# Editing a minibinder against Rickettsia conorii RC0076

The target is the uncharacterized protein RC0076 from Rickettsia conorii.

Target sequence: ANNDIIANKKVVKVEVSNEHLKTLNEASTLLISCVDFRLIDETDKLMKQLGLEDNFDKVSLPGASLALINDKYTYWGKTIEDTIEILQELHNIKQIVFLDHRECGAYKILIGQEQLNTKEKETAAHAAILNKARDIIKEKFPQLKVYTFLMGLDGVVEQIYEIPS

Starting binder: QLELTREEKKKVYYQQMMALFYELGIDVDDLSEEELEDLVEEFVDNEPSYDEMEEVIKKVKEKVEERLNQ

Predicted complex (target, then binder):
């Protein structure tokens, strides 16, 4: 059987929206999200609800905030940091949005399923990791505002609020 | 920074209490629901900093460990 979804597809042009946007060179925000295919549409909807439609760059790595702080795939964190540095120069970004999501494969691999085996424990792990990611950004890029969110597969979004030290 | 109702503050402090449980290796199942609620109420009443919350929770960890070692 032919399992090649892309074979024999001809794509020559896609519909272009917001032509004025293509002339601009600034975005307020960098979105750091997970690679998870199940939430691509929901992520765009969240950004629109936050008032950030057409106003964000993005980087996606497994586990989102966990990609920045994990001890196993440390080059992921370096990649995120380098991307932030470049986008401050290129697009004058002023803020970071970290978007974690529930039932994340990267969390299961790097943290372990036992630490995530109830909704309450899962939320605790994400909050702890998002807190650490925020602290790193505030130390290395103190001029950037940081926002942290956790989205379920059902589309429910929780903001992880900072309590100052 | 936001003006929050008491119920909203409970959610925020519970969320961050649980983050500290994760960081400090405290199993939430080792505390009763009443103990957890009492901690959250104390945090909402006192509105501690994150560092102050951590100090309180370290003492909770010590008491839980003592209880489990008996």
């Amino acid at each position: 059987a032919n399992n090649d979804i892309i074979a024999n597809k001809k794509v020559v042009k896609v519909e272009v929206s917001n032509e004025h946007l293509k002339t601009l060179n600034e975005a307020s925000t960098l979105l750091i999200s997970c690679v998870d295919f199940r939430l691509i549409d929901e992520t765009d909807k969240l950004m629109k609800q936050l008032g950030l439609e057409d106003n964000f760059d993005k980087v996606s790595l497994p586990g989102a905030s966990l990609a920045l702080i994990n001890d196993k795939y440390t080059y992921w964190g370096k990649t995120i940091e380098d991307t932030i540095e470049i986008l401050q120069e290129l697009h004058n970004i002023k803020q970071i949005v970290f978007l974690d999501h529930r039932e994340c494969g990267a969390y299961k691999i790097l943290i372990g399923q036992e630490q995530l085996n109830t909704k309450e424990k899962e939320t605790a792990a994400h909050a702890a990791i998002l807190n650490k990611a925020r602290d790193i950004i505030k130390e290395k890029f103190p001029q950037l505002k940081v926002y942290t969110f956790l989205m379920g597969l059902d589309g429910v979004v929780e903001q992880i609020y900072e309590i100052p030290s | 920074q936001l003006e929050l109702t008491r119920e909203e503050k409970k959610k925020v402090y519970y969320q961050q209490m649980m983050a500290l449980f994760y960081e400090l290796g405290i199993d939430v199942d080792d505390l009763s629901e009443e103990e957890l609620e009492d901690l959250v109420e104390e945090f909402v009443d006192n509105e501690p900093s994150y560092d102050e919350m951590e100090e309180v929770i370290k003492k909770v960890k010590e008491k839980v460990e003592e209880r489990l070692n008996q």

All structures and binding effects here come from computation, not experiment.

## Methionine 18 to leucine, isoleucine 26 to valine

What do two conservative hydrophobic edits achieve? Predicted binding is slightly improved, and both enter the running best. In the binder's first helix, Met18 touches the target's Glu120 and Ala124, whereas Leu18 meets Thr123 and Ala124. Loop position 26 makes no lasting contact either way, but neighbouring Asp27 gains a salt bridge to target Lys121. Either edit could be responsible.

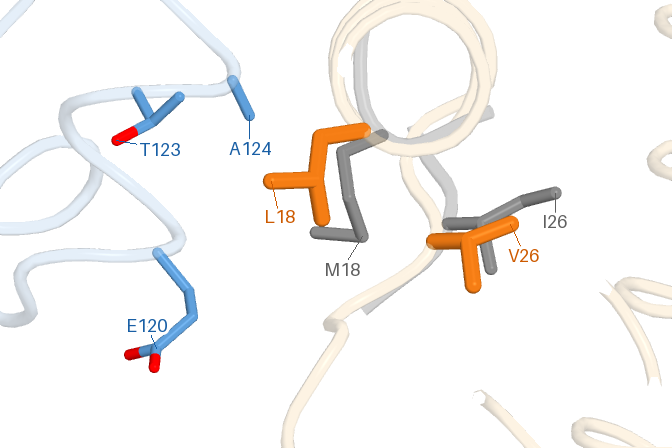
Methionine 18 to leucine and isoleucine 26 to valine, with old side chains gray, new ones orange, and target Glu120, Thr123 and Ala124 blue. These views use one predicted model apiece and draw its polar contacts as dashes; some don't hold up in repeat predictions, and the text doesn't count them.

## Alanine 19 to serine, tyrosine 22 to phenylalanine

What if the first helix gains one hydroxyl and sheds another? Predicted affinity is far lower, so neither edit stays. Phe22 keeps tyrosine's contacts, but Ser19 touches only target Ala127, where alanine also reached Ala128. Binder Gln16 loses its hydrogen bond to target Asn131. A polar group may suit this alanine patch poorly.

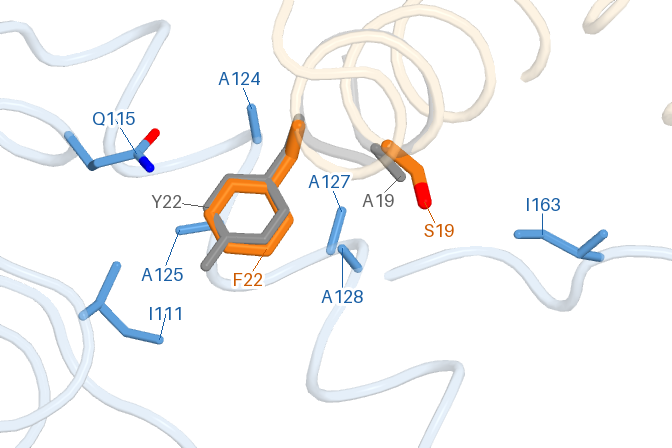
Alanine 19 to serine and tyrosine 22 to phenylalanine, with target Ile111, Ala124, Ala127 and Ala128.

## Glutamine 15 to tyrosine

How does an aromatic ring fare here? This candidate is a slightly better predicted binder and becomes the running best. Gln15 hydrogen-bonds to the target backbone at Gln159 and Tyr161. Tyrosine gives that up, but still touches target Ile160, reaches Thr123 and hydrogen-bonds to Glu158. Spanning the target's helix and strand may repay the loss.

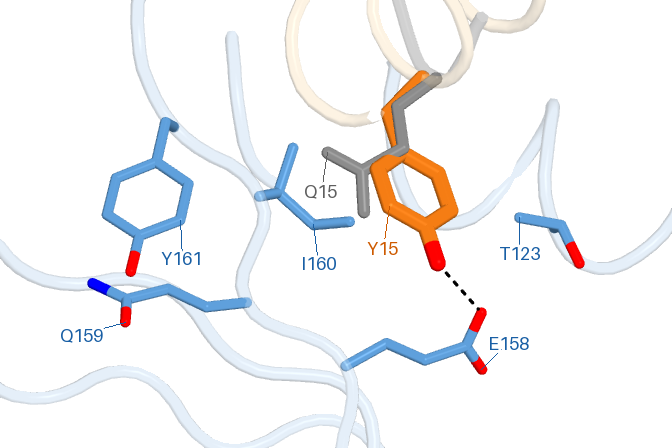
Glutamine 15 to tyrosine, with target Thr123 and Glu158 through Tyr161.

## Tyrosine 22 to phenylalanine

What does removing this hydroxyl do alone? Predicted binding is essentially unchanged, and Tyr22 stays. Both rings cover the target's Ile111, Ala124, Ala125 and Ala128, so the hydroxyl looks dispensable. That points to Ser19 as the likely problem in the earlier pair.

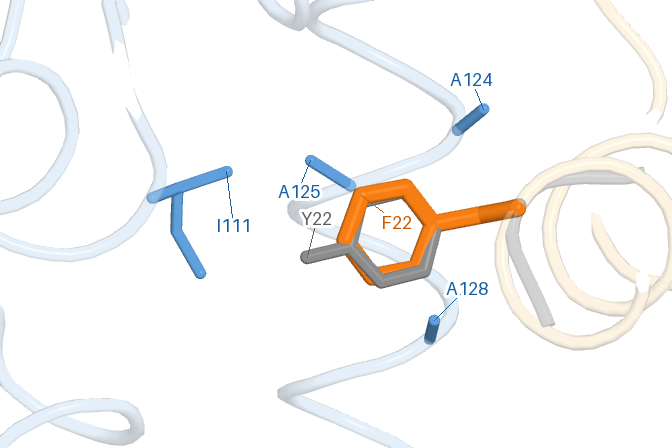
Tyrosine 22 to phenylalanine, with target Ile111, Ala124, Ala125 and Ala128.

## Valine 12 to tyrosine, glutamine 16 to isoleucine

What about a ring and a branched hydrophobe on successive helical turns? The pair is predicted to be severely damaging and is dropped. Gln16 hydrogen-bonds to target Asn131 and the Tyr161 backbone while touching Ile163; isoleucine holds none of these. Tyr12 keeps target Ile163 but trades Tyr161 for Glu162. Losing the glutamine's polar anchoring is a plausible cause, though the ring may contribute.

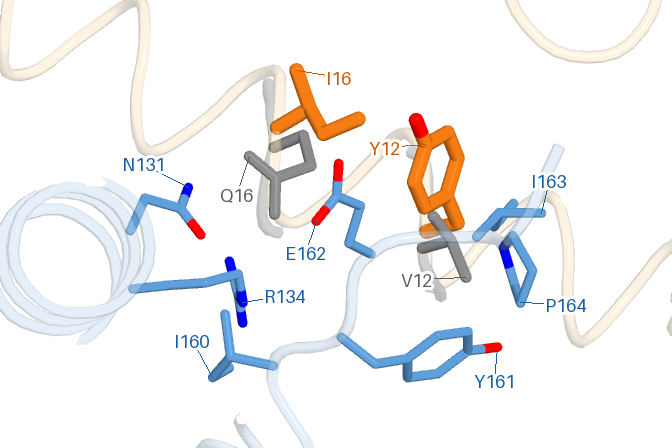
Valine 12 to tyrosine and glutamine 16 to isoleucine, with target Asn131, Tyr161, Glu162 and Ile163.

## Leucine 18 to methionine

Does restoring the original residue matter? Predicted affinity is about the same, so Leu18 remains. Methionine keeps target Ala124 and swaps Thr123 for Glu120, suggesting that either hydrophobic side chain can cover this stretch of helix.

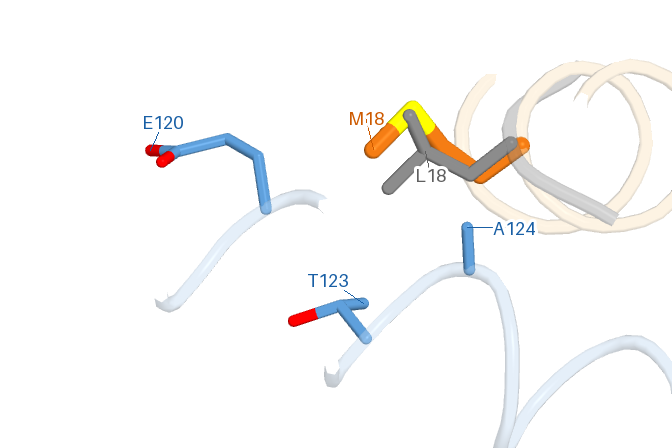
Leucine 18 to methionine, with target Glu120, Thr123 and Ala124.

## Valine 12 to methionine, glutamate 23 to valine

What follows from lengthening one side chain and removing another's charge? The candidate is a far poorer predicted binder and is set aside. In the running best, Val12 touches target Tyr161 and Ile163, while Glu23 meets Ala128 and forms a salt bridge with Lys132. The edited binder cannot be placed reliably on the target, so there are no new contacts to explain the drop.

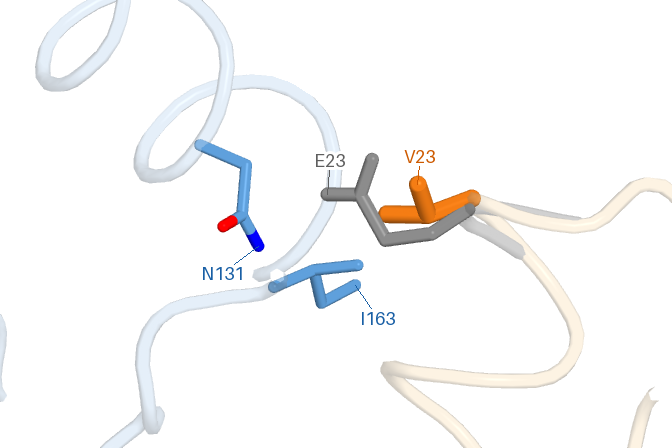
Glutamate 23 to valine, with the old binder overlaid on the new pose and target Asn131 and Ile163 shown.

## Glutamine 16 to alanine, glutamate 37 to methionine

How does the binder respond when these polar residues turn nonpolar? Predicted binding is reduced, and neither edit is kept. Ala16 still touches target Ile163, but its methyl group cannot hydrogen-bond to Asn131 or Tyr161. Position 37, in the binder's second helix, has no persistent target contact before or after, making the missing amide the likelier cause.

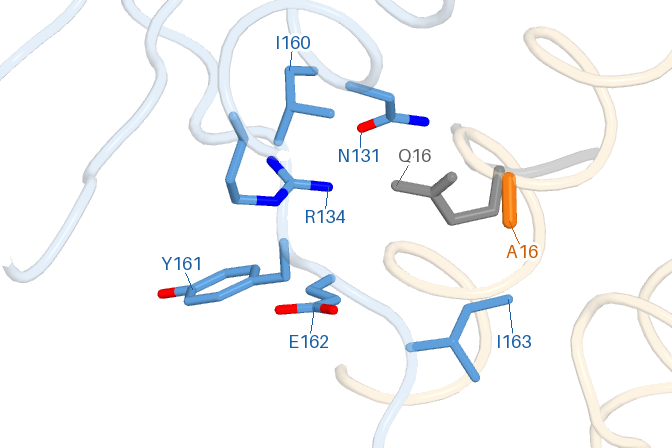
Glutamine 16 to alanine, with target Asn131, Tyr161 and Ile163.

## Tyrosine 15 to glutamine, leucine 24 to histidine

What happens when glutamine returns alongside a new histidine? The edits are predicted to be tolerated, with no real gain, so the running best stands. Gln15 gives up target Thr123 and Glu158 but recovers a hydrogen bond to the Gln159 backbone, perhaps a near-even trade. Neither residue at binder position 24 engages the target steadily.

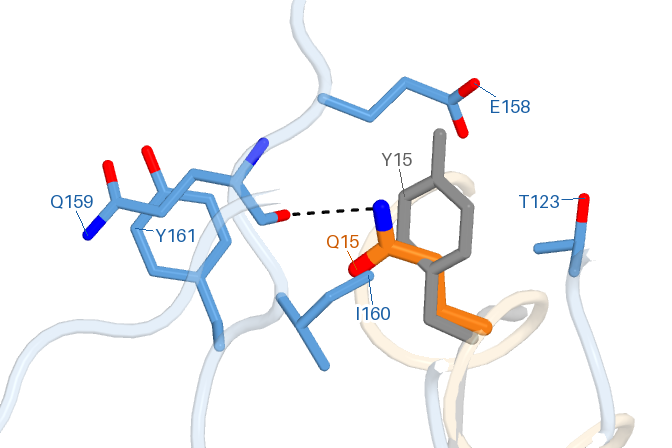
Tyrosine 15 to glutamine, with target Thr123, Glu158, Gln159 and Ile160.

## Alanine 19 to valine

What does a little more bulk do mid-helix? Predicted affinity is much lower, and Ala19 stays. Valine touches the same target residues, Ala127 and Ala128, but binder Gln16 loses its hydrogen bonds to target Asn131 and Tyr161. Together with the serine candidate, this suggests a tight spot where anything larger than alanine disturbs the neighbouring anchor.

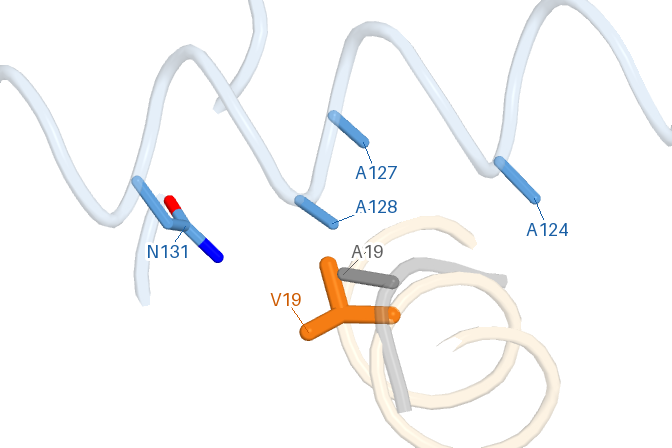
Alanine 19 to valine, with target Ala124, Ala127, Ala128 and Asn131.

## Tyrosine 22 to isoleucine, proline 48 to tyrosine

What if the first helix loses a ring and a loop gains one? Predicted binding is greatly reduced, so both edits are discarded. Ile22 retains target Ala124 and Ala128 but no longer reaches Ile111 or Ala125. Binder position 48 only grazes target Ile163 either way. The ring's broad coverage probably matters, although replacing proline could also alter the loop.

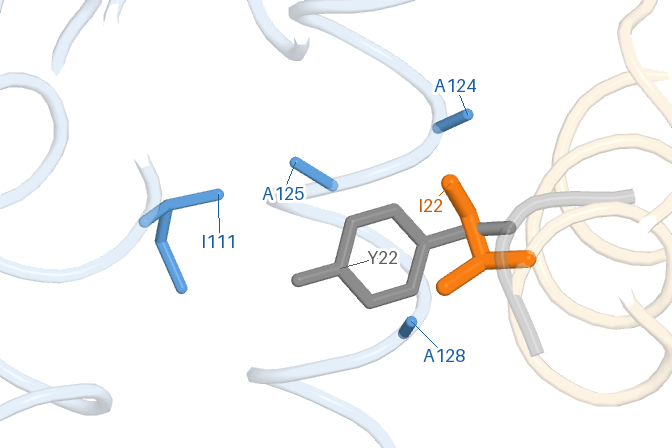
Tyrosine 22 to isoleucine, with target Ile111, Ala124, Ala125 and Ala128.

## Leucine 18 to methionine, aspartate 27 to glutamine

How does methionine fare with a neutral loop residue? This candidate is a poorer predicted binder and is not adopted. Met18 again trades target Thr123 for Glu120. Asp27 forms a salt bridge with target Lys121, whereas Gln27 merely brushes that lysine and Gln115. Since methionine alone was tolerated, suspicion falls on glutamine, perhaps for its extra length. Binder Glu33 also ends up near target Glu120, a like charge.

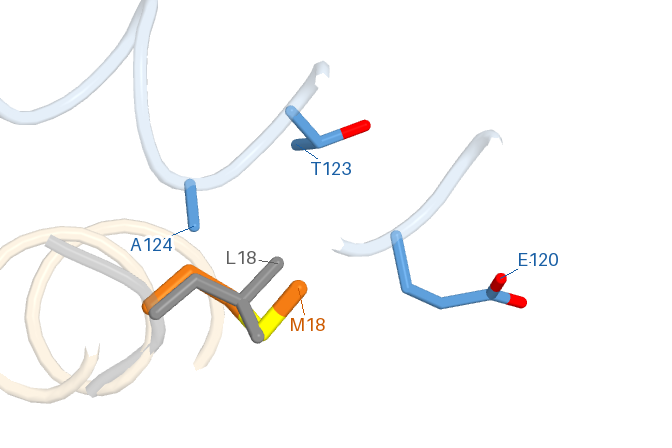
Leucine 18 to methionine, shown beside target Glu120, Thr123 and Ala124.

## Tyrosine 15 to methionine

Does it matter whether this side chain is a ring or a flexible chain? Predicted affinity holds about level, and Tyr15 is retained. Methionine lacks the hydrogen bond to target Glu158 but still lies against Thr123, Glu158 and Ile160, and adds Ala127. That hydrogen bond appears replaceable.

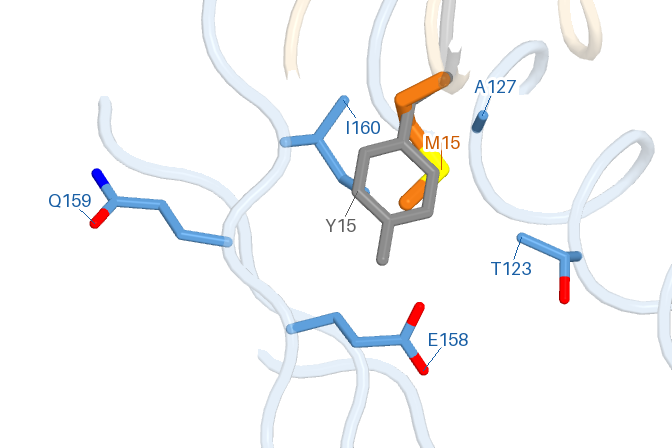
Tyrosine 15 to methionine, with target Thr123, Ala127, Glu158 and Ile160.

## Aspartate 27 to asparagine

What if this loop residue loses its charge but keeps its size? The edit is predicted to be slightly advantageous and joins the running best. Asn27 only skims target Lys121, so the salt bridge is evidently not essential. Elsewhere, binder Ser49 and Asp51 regain contact with target Ser165, and binder Tyr50 regains a backbone hydrogen bond to target Pro164. These distant shifts may help; the local contacts do not explain the gain.

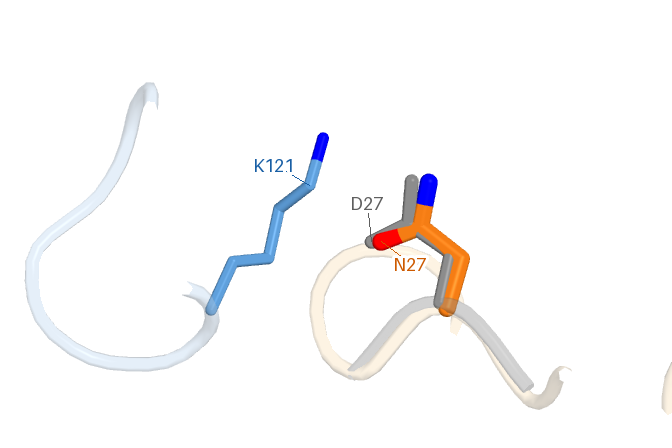
Aspartate 27 to asparagine, with target Lys121.

## Valine 12 to proline, leucine 36 to lysine

What do a proline in the first helix and a lysine in the second bring? Predicted affinity is higher, and both are carried forward. Pro12 keeps valine's contacts with target Tyr161 and Ile163 and adds Pro164. Leu36 has no regular target partner, but Lys36 forms a salt bridge with target Glu120, which also gains a hydrogen bond from binder Tyr14. Compact packing and charge pairing could both contribute, and this candidate cannot separate them.

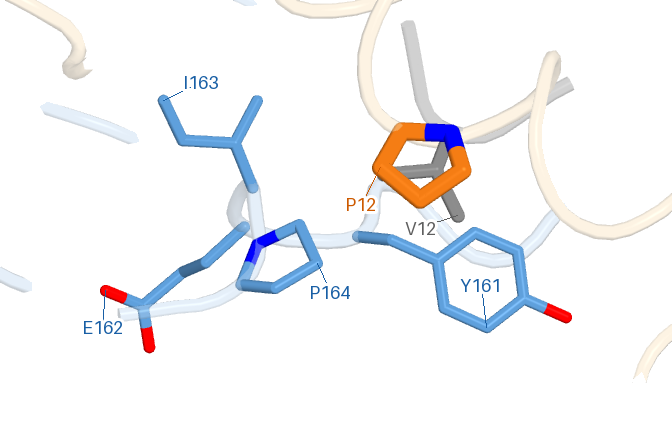
Valine 12 to proline, with target Tyr161 through Pro164.

## Tyrosine 50 to leucine

How does a smaller hydrophobe behave in the third helix? Predicted binding is effectively unchanged, so Tyr50 stays. Tyrosine makes only glancing contact with target Asn131 and Ile163. Leucine settles against Ile163, with no evident benefit.

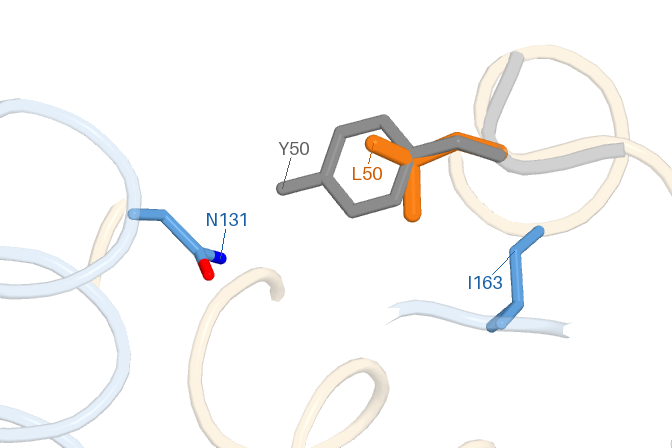
Tyrosine 50 to leucine, with target Asn131 and Ile163.

## What this target wants from a binder

The best design is the candidate that introduces valine 12 to proline and leucine 36 to lysine. It also carries glutamine 15 to tyrosine, methionine 18 to leucine, isoleucine 26 to valine and aspartate 27 to asparagine. It is a far better predicted binder than the start, with a confidently modelled interface.

Final binder: QLELTREEKKKPYYYQMLALFYELGVNVDDLSEEEKEDLVEEFVDNEPSYDEMEEVIKKVKEKVEERLNQ

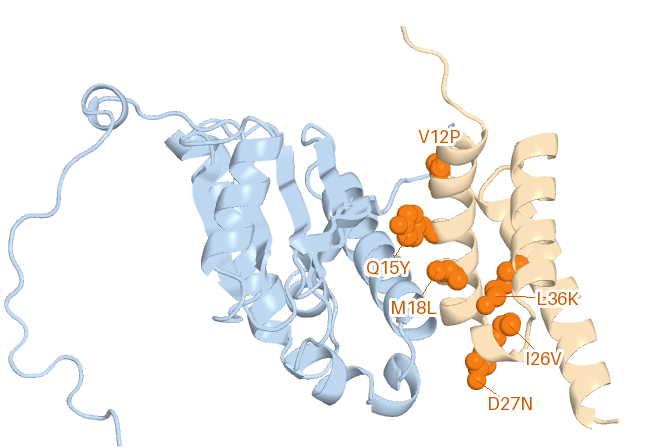
The final complex, with the target pale blue, the binder pale orange and side chains that differ from the start as orange spheres.

The predictions favor an interface carried by the binder's first helix. Its core is Gln16, hydrogen-bonding to target Asn131 and the Tyr161 backbone; a tiny Ala19 against target Ala127 and Ala128; and an aromatic ring at 22 over target Ile111 and the nearby alanines. Binder position 15 is more forgiving, accepting tyrosine, methionine or glutamine, while 18 takes leucine or methionine.

Around that core, the predictions favor Pro12 beside target Tyr161, Ile163 and Pro164, combined with Lys36 opposite target Glu120. At binder position 27, they slightly prefer asparagine to aspartate.

They argue against enlarging Ala19 and, less directly because the edits came in pairs, against a nonpolar residue at 16, isoleucine at 22 or glutamine at 27. Larger residues at 12 and loss of Glu23, the partner of target Lys132, also deserve caution, though neither is tested alone.